# Binder design against an isoleucine patch protein

The target is a carbonic anhydrase/acetyltransferase-like protein of the isoleucine patch superfamily, from Actinomycetota.

Target sequence: MPVYALDDLEPEIHATAFVHPDAIVIGAVTIGAEASIWPTAVLRGDHGRIEVGARTSIQDGTVLHTTEEWPTLIGEECVVGHNTHLEGCTVEDRCLIGSGSVTLNRAVVRTRAVVGAAALVPEDFEVPPHAMALGVPVKLRTARIDPGWMDFAVQSCVDAGLRYRRGLRRLDR

Starting minibinder sequence: RHFDSDSFARFVLREFNGDPEDAVEFVNTMFSVMGDRRLIDEARDQLQDILDRGEGFDPEVIRRVIDLLDRMR

All structures and outcomes here are computed predictions, plausible but untested by experiment.

## The first two helices

Before Phe8Tyr and Val33Thr go on the order sheet, do they hurt binding?

Prediction: Yes, binding suffers. In the binder's first helix, Tyr8 keeps the contact with target Trp149 and adds Asp146. In the second, Thr33 still meets target Leu96 but loses Val79 and a backbone hydrogen bond to Gln59, while binder Ser32 lets go of target Ser99. A hydroxyl may suit this nonpolar spot poorly, though either substitution could be responsible.

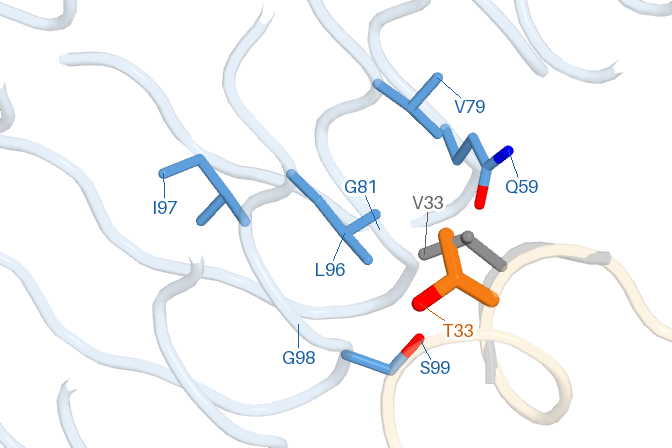
Val33Thr near target Gln59, Val79 and Leu96, with the old side chain gray, the new one orange and target residues blue. Dashes in these pictures mark polar contacts in a single prediction; some don't hold up in repeat predictions, and the text doesn't count them.

Would Phe8Asn with Phe26Leu make the binder better?

Prediction: Probably not; it looks worse than the starting design. The small, polar Asn8 gives up target Trp149 and only grazes Asp146. Leu26, in the second helix, retains target Met132 and Ile145 and adds Val114, so the lost ring at position 8 is the more obvious suspect.

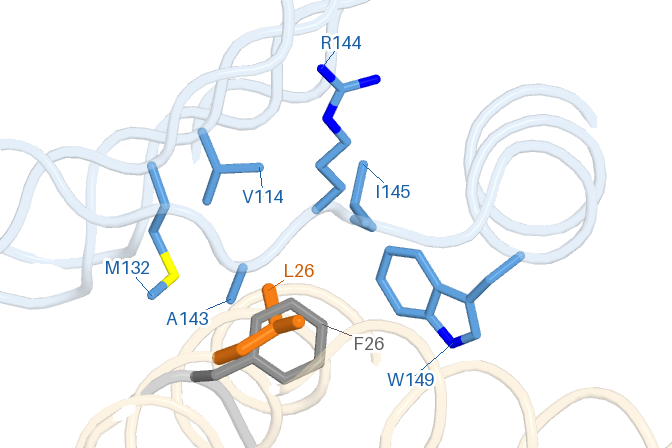
Phe26Leu with target Val114, Met132 and Ile145.

Is Ser32Asp with Val33Pro a neutral change as far as binding goes?

Prediction: No, it is beneficial, and this candidate becomes the running best. Binder Ser32 bonded only to target Ser99, whereas the Asp32 carboxylate accepts hydrogen bonds from both His82 and Ser99. Pro33 stays against target Val79 but drops Leu96 and the Gln59 bond. Farther away, binder Glu15 gains a salt bridge to target Arg141. The two-way bonding of aspartate may explain the gain, but its share cannot be separated from proline's.

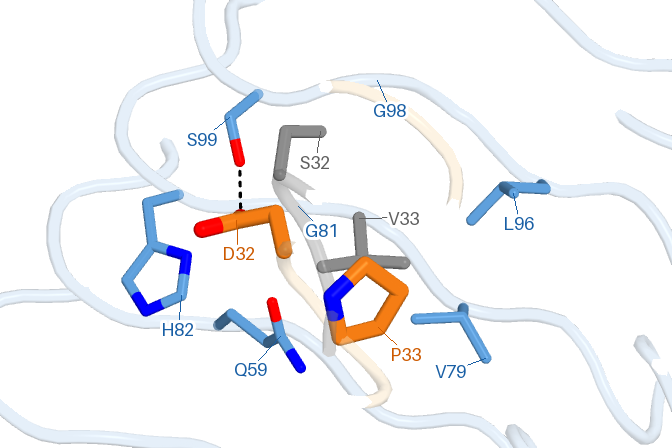
Ser32Asp and Val33Pro among target Gln59, Val79, His82 and Ser99.

## The loops and the second helix

Would Arg1Ser with Asp36Asn count as an affinity-maturing change?

Prediction: No, affinity stays about flat, and neither substitution is kept. At the binder's N-terminus, Arg1 only brushed target Asp151 and Phe152, while Ser1 rests on Phe152. Loop residue 36 goes from no lasting contact to a faint one with the same ring. Such peripheral contacts seem to matter little here.

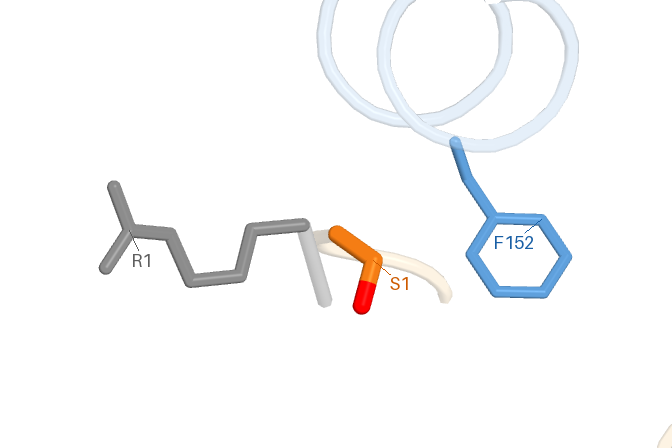
Arg1Ser beside target Phe152.

Gain, loss or no change from Asn28Phe with Val65Ala?

Prediction: A large loss, with no reliable placement of the binder. Asn28, in its second helix, lay at the edge of target Ala117, and Val65, in its fourth, had no stable target contact. Trimming valine could weaken the binder's own fold, or the new ring could be disruptive; this candidate cannot tell us which.

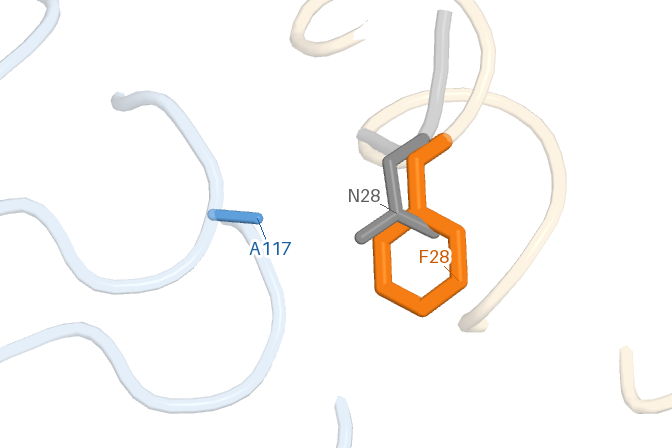
Asn28Phe beside target Ala117.

Before ordering Phe8Tyr with Phe26Tyr, should we expect binding to suffer?

Prediction: Yes, it falls below the running best. Binder Tyr8 again touches target Asp146 and Trp149. Tyr26 keeps target Met132 but trades Ile145 for hydrogen bonds to the backbone of Arg144 and Asp146, and binder Phe11 shifts off target Ala143 and Trp149. The new bonds may not repay the disturbed nonpolar packing, although Tyr8 could also carry a cost.

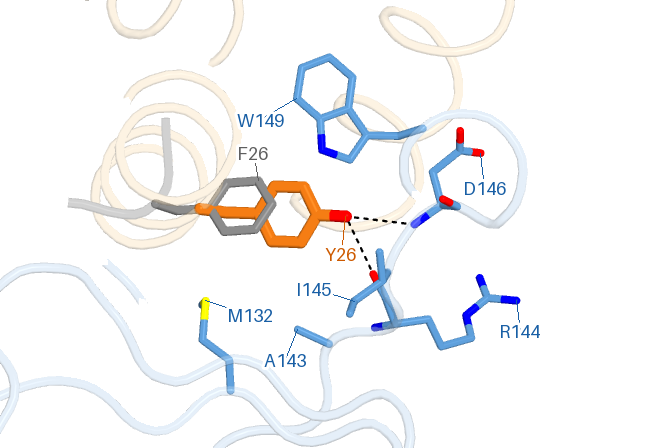
Phe26Tyr with target Met132, Arg144, Ile145 and Asp146.

Would Phe26His with Met30Ile improve the binder?

Prediction: Probably not; it looks far worse. Both second-helix positions lose target Ile145. His26 keeps only Met132, while Ile30 keeps Leu96 and Trp149. A smaller, polar ring and a shorter, branched chain plausibly leave this hydrophobic patch underfilled.

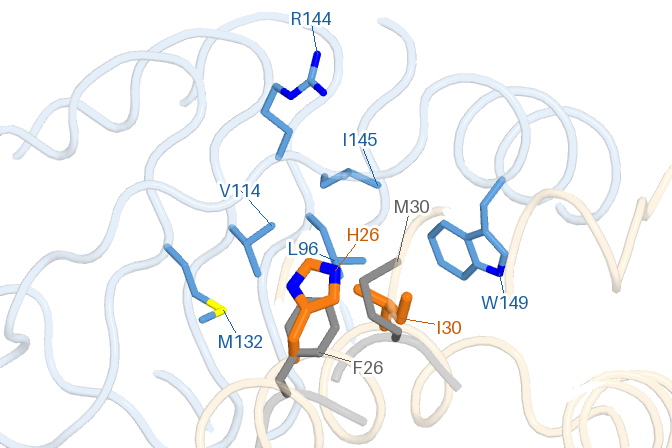
Phe26His and Met30Ile among target Leu96, Met132, Ile145 and Trp149.

## The first helix and the N-terminus

Is Phe3Leu with Phe16Glu neutral for binding?

Prediction: No, it is severely detrimental, and the model finds no dependable binding position. Phe3, in the binder's opening loop, lay against target Trp149. Phe16, in the first helix, covered target Met132, Leu134 and Arg141. Glutamate might seem a partner for that arginine, but it would also put a charge against two hydrophobic side chains, and the candidate sheds two rings at once.

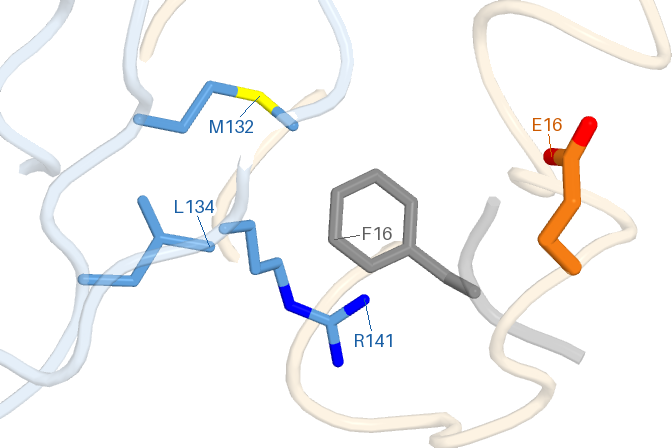
Phe16Glu, with the variant laid onto the earlier design's pose, near target Met132, Leu134 and Arg141.

Would Ser7Phe with Glu15Tyr mature affinity?

Prediction: No, it erodes affinity sharply, leaving the binding mode uncertain. Both sit in the binder's first helix. Ser7 merely skimmed target Trp149, but Glu15 touched Met132 and Ala143 and held Arg141 by both a salt bridge and a backbone hydrogen bond. Tyrosine cannot supply that charge, and either new ring might crowd the interface.

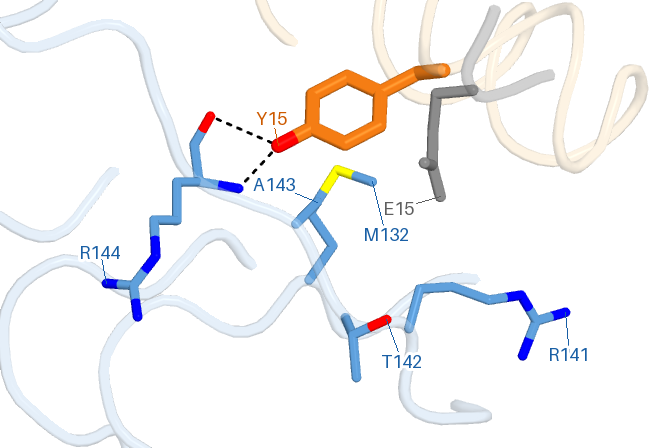
Glu15Tyr near target Met132, Arg141 and Ala143.

Gain, loss or no change from Phe11Tyr with Leu39Ile?

Prediction: A large loss. Binder Phe11 nestled against target Ala143, Arg144 and Trp149; Tyr11 keeps only Arg144, adding a hydrogen bond to its backbone. Binder Glu15 also loses its salt bridge. Ile39, in the third helix, meets target Phe152 just as leucine did. The hydroxyl may pull the ring out of place, though an effect of isoleucine on the fold remains possible.

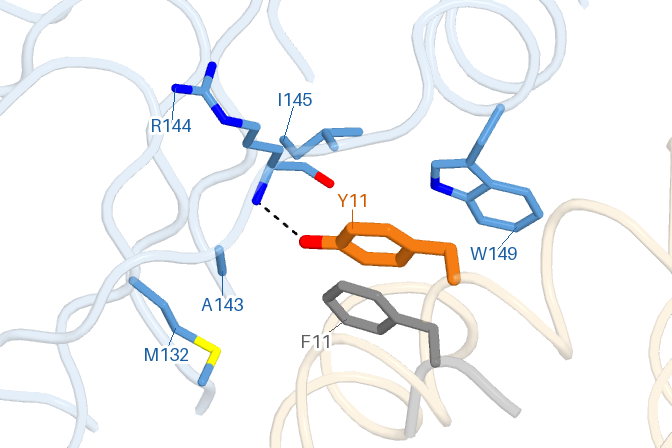
Phe11Tyr with target Ala143, Arg144 and Trp149.

Before Phe11Tyr and Glu25Arg are ordered together, do they hurt binding?

Prediction: Yes, binding suffers. This time binder Tyr11 holds on to target Trp149 and reaches Met132, but again swaps Ala143 for the Arg144 backbone bond. In the second helix, Glu25 touched target Gly116 and Leu134 and bonded to the Gly135 backbone; Arg25 simply leans on Gly135. Both Tyr11 candidates lose ground, which suggests a preference for phenylalanine without isolating it.

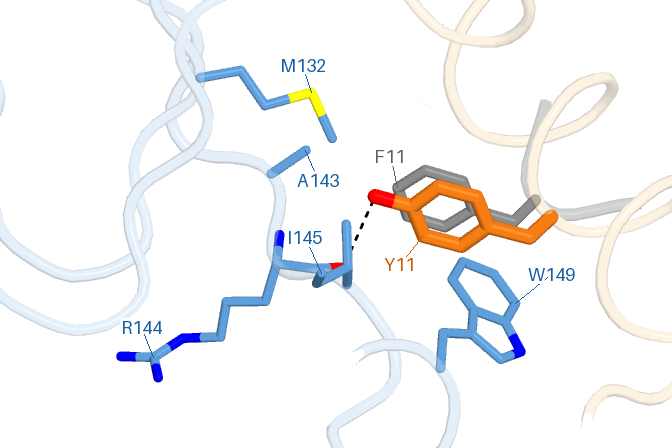
Phe11Tyr, from the candidate with Glu25Arg, near target Met132, Arg144 and Trp149.

Would Arg1Ser with Ser5Thr make a better binder?

Prediction: Probably, yes, and both are carried into the new running best. Binder Ser1 settles against target Asp151, which arginine only brushed, and binder Pro33 gains a backbone hydrogen bond to target Gln59. Position 5, in the first helix, has no persistent target contact before or after. Since Arg1Ser was neutral alongside Asp36Asn, Thr5 may contribute indirectly, but the contacts do not show how.

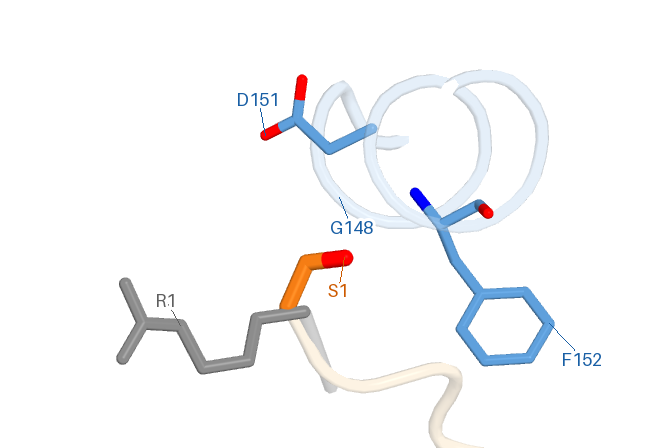
Arg1Ser near target Gly148, Asp151 and Phe152.

Is Asp4Ile with Phe16Leu a neutral change for binding?

Prediction: No, it is strongly detrimental, and no trustworthy complex emerges. Asp4, in the binder's opening loop, hardly reached target Trp149. Leu16 remains hydrophobic but lacks the broad face that spanned target Met132, Leu134 and Arg141. Together with the glutamate result, this hints that the ring matters, although losing Asp4 could also unsettle the start of the helix.

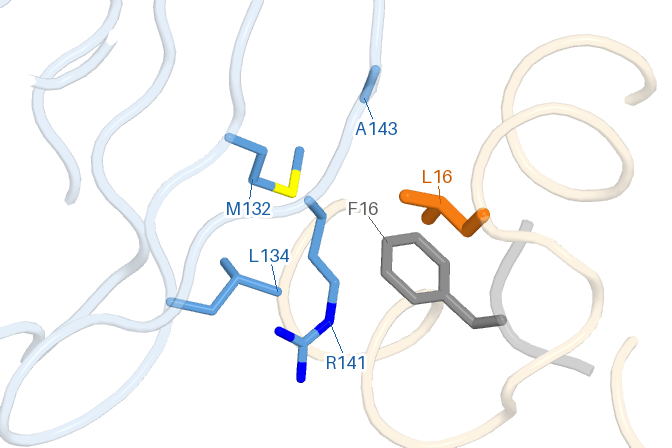
Phe16Leu near target Met132, Leu134 and Arg141.

Would Phe8Glu with Glu15Asp be considered affinity-maturing?

Prediction: No, affinity drops steeply, and the binder cannot be placed with confidence. Glu8 substitutes a charge for the ring that lay on target Trp149. Asp15 preserves its charge but is one carbon shorter, perhaps too short to bridge to target Arg141 while touching Met132 and Ala143. Either could account for the result.

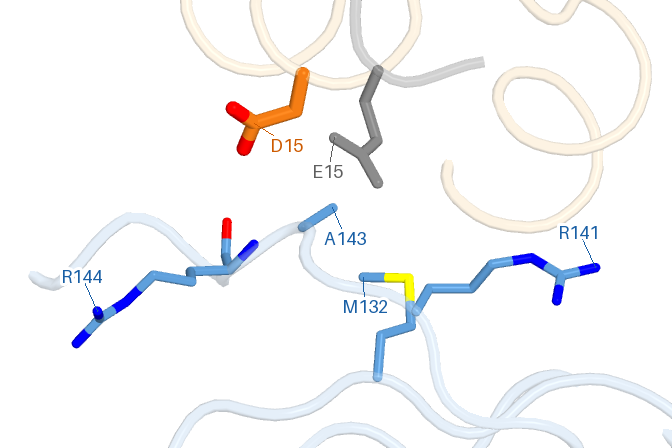
Glu15Asp near target Met132, Arg141 and Ala143.

Gain, loss or no change from Ser1Thr with Phe8Ala?

Prediction: A large loss. Binder Thr1 leaves target Asp151 and only skims Phe152 and Gln155. Ala8 loses target Trp149 and barely reaches Asp146, while binder Phe11 also slides off Trp149. Every replacement of Phe8 has appeared in a weaker candidate, consistent with the tryptophan favoring a plain aromatic partner.

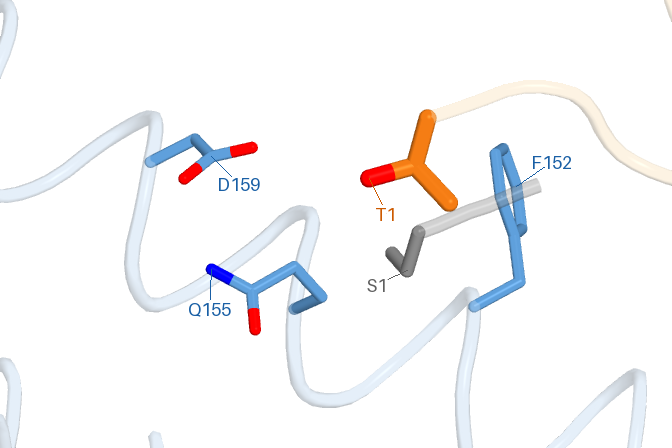
Ser1Thr, with the old binder laid onto the new pose, near target Phe152, Gln155 and Asp159.

## The edges of the interface

Before Ser1Ala and Asp22Ser go on the order sheet, do they weaken binding?

Prediction: Yes, they do. Binder Ala1 keeps target Asp151 and adds Phe152. Asp22, in the second helix, touched target Leu134 and formed a salt bridge with Arg141, whereas Ser22 scarcely meets either. The missing charge pair is the likelier cause.

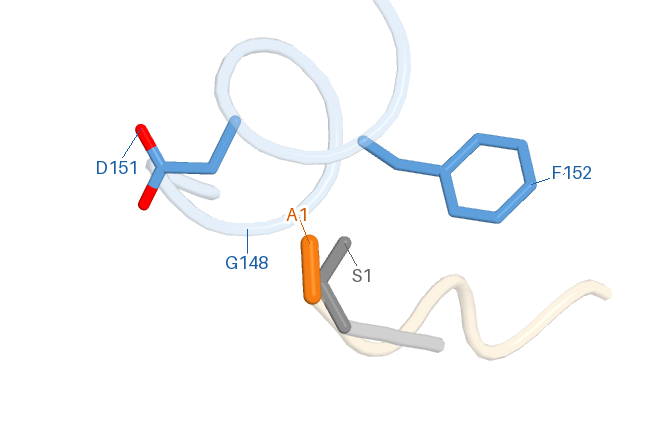
Ser1Ala near target Gly148, Asp151 and Phe152.

Would Asn28Phe with Asp36Asn make the binder better?

Prediction: Probably, yes, and both are kept. Binder Phe28 rests on target Ala117, as asparagine does in the running best, and Asn36 remains at the fringe of target Phe152. Binder Ser1 also picks up Phe152. A larger nonpolar surface over the alanine may help, but these similar contacts do not clearly explain the gain. The result does point to Val65Ala as the likelier problem in the earlier Phe28 candidate.

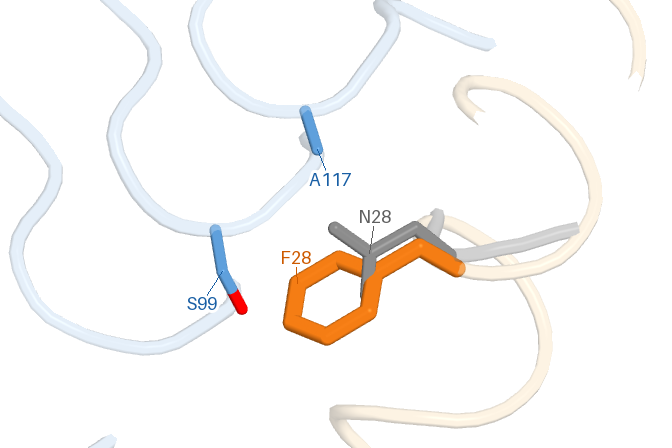
Asn28Phe near target Ser99 and Ala117.

## The whole interface

That last candidate is the overall best, carrying Arg1Ser, Ser5Thr, Asn28Phe, Ser32Asp, Val33Pro and Asp36Asn. It is predicted to be far better than the starting design, with a confidently modelled interface.

Final sequence: SHFDTDSFARFVLREFNGDPEDAVEFVFTMFDPMGNRRLIDEARDQLQDILDRGEGFDPEVIRRVIDLLDRMR

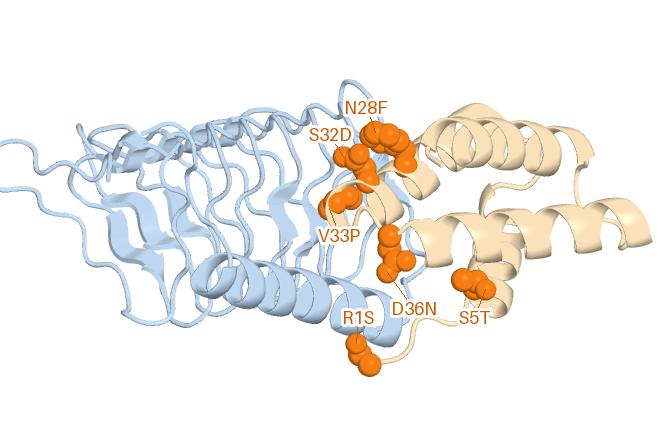
The final complex, with the target pale blue, the binder pale orange and side chains that differ from the start as orange spheres.

The predictions favor a hydrophobic center, although paired substitutions make each individual preference an inference. Binder Phe3, Phe8 and Phe11 gather around target Trp149, Phe16 covers Met132 and Leu134, and Phe26 and Met30 share Ile145. Binder Met34 and Leu39 add nonpolar cover on target Phe152.

Around that center, the predictions favor acidic side chains at binder positions 15, 19 and 22 facing target Arg141, and Glu25 by the Gly135 backbone. They also favor binder Asp32 with Pro33 at target His82, Ser99 and Val79. The N-terminus and binder positions 28 and 36 appear more open to change.

The modelled results argue against shrinking the central rings, adding hydroxyls or charges to them, shortening or neutralizing the acids around target Arg141, and trimming possible fold-supporting residues such as binder Val65. Here, an extra hydrogen bond is not expected to make up for lost hydrophobic packing.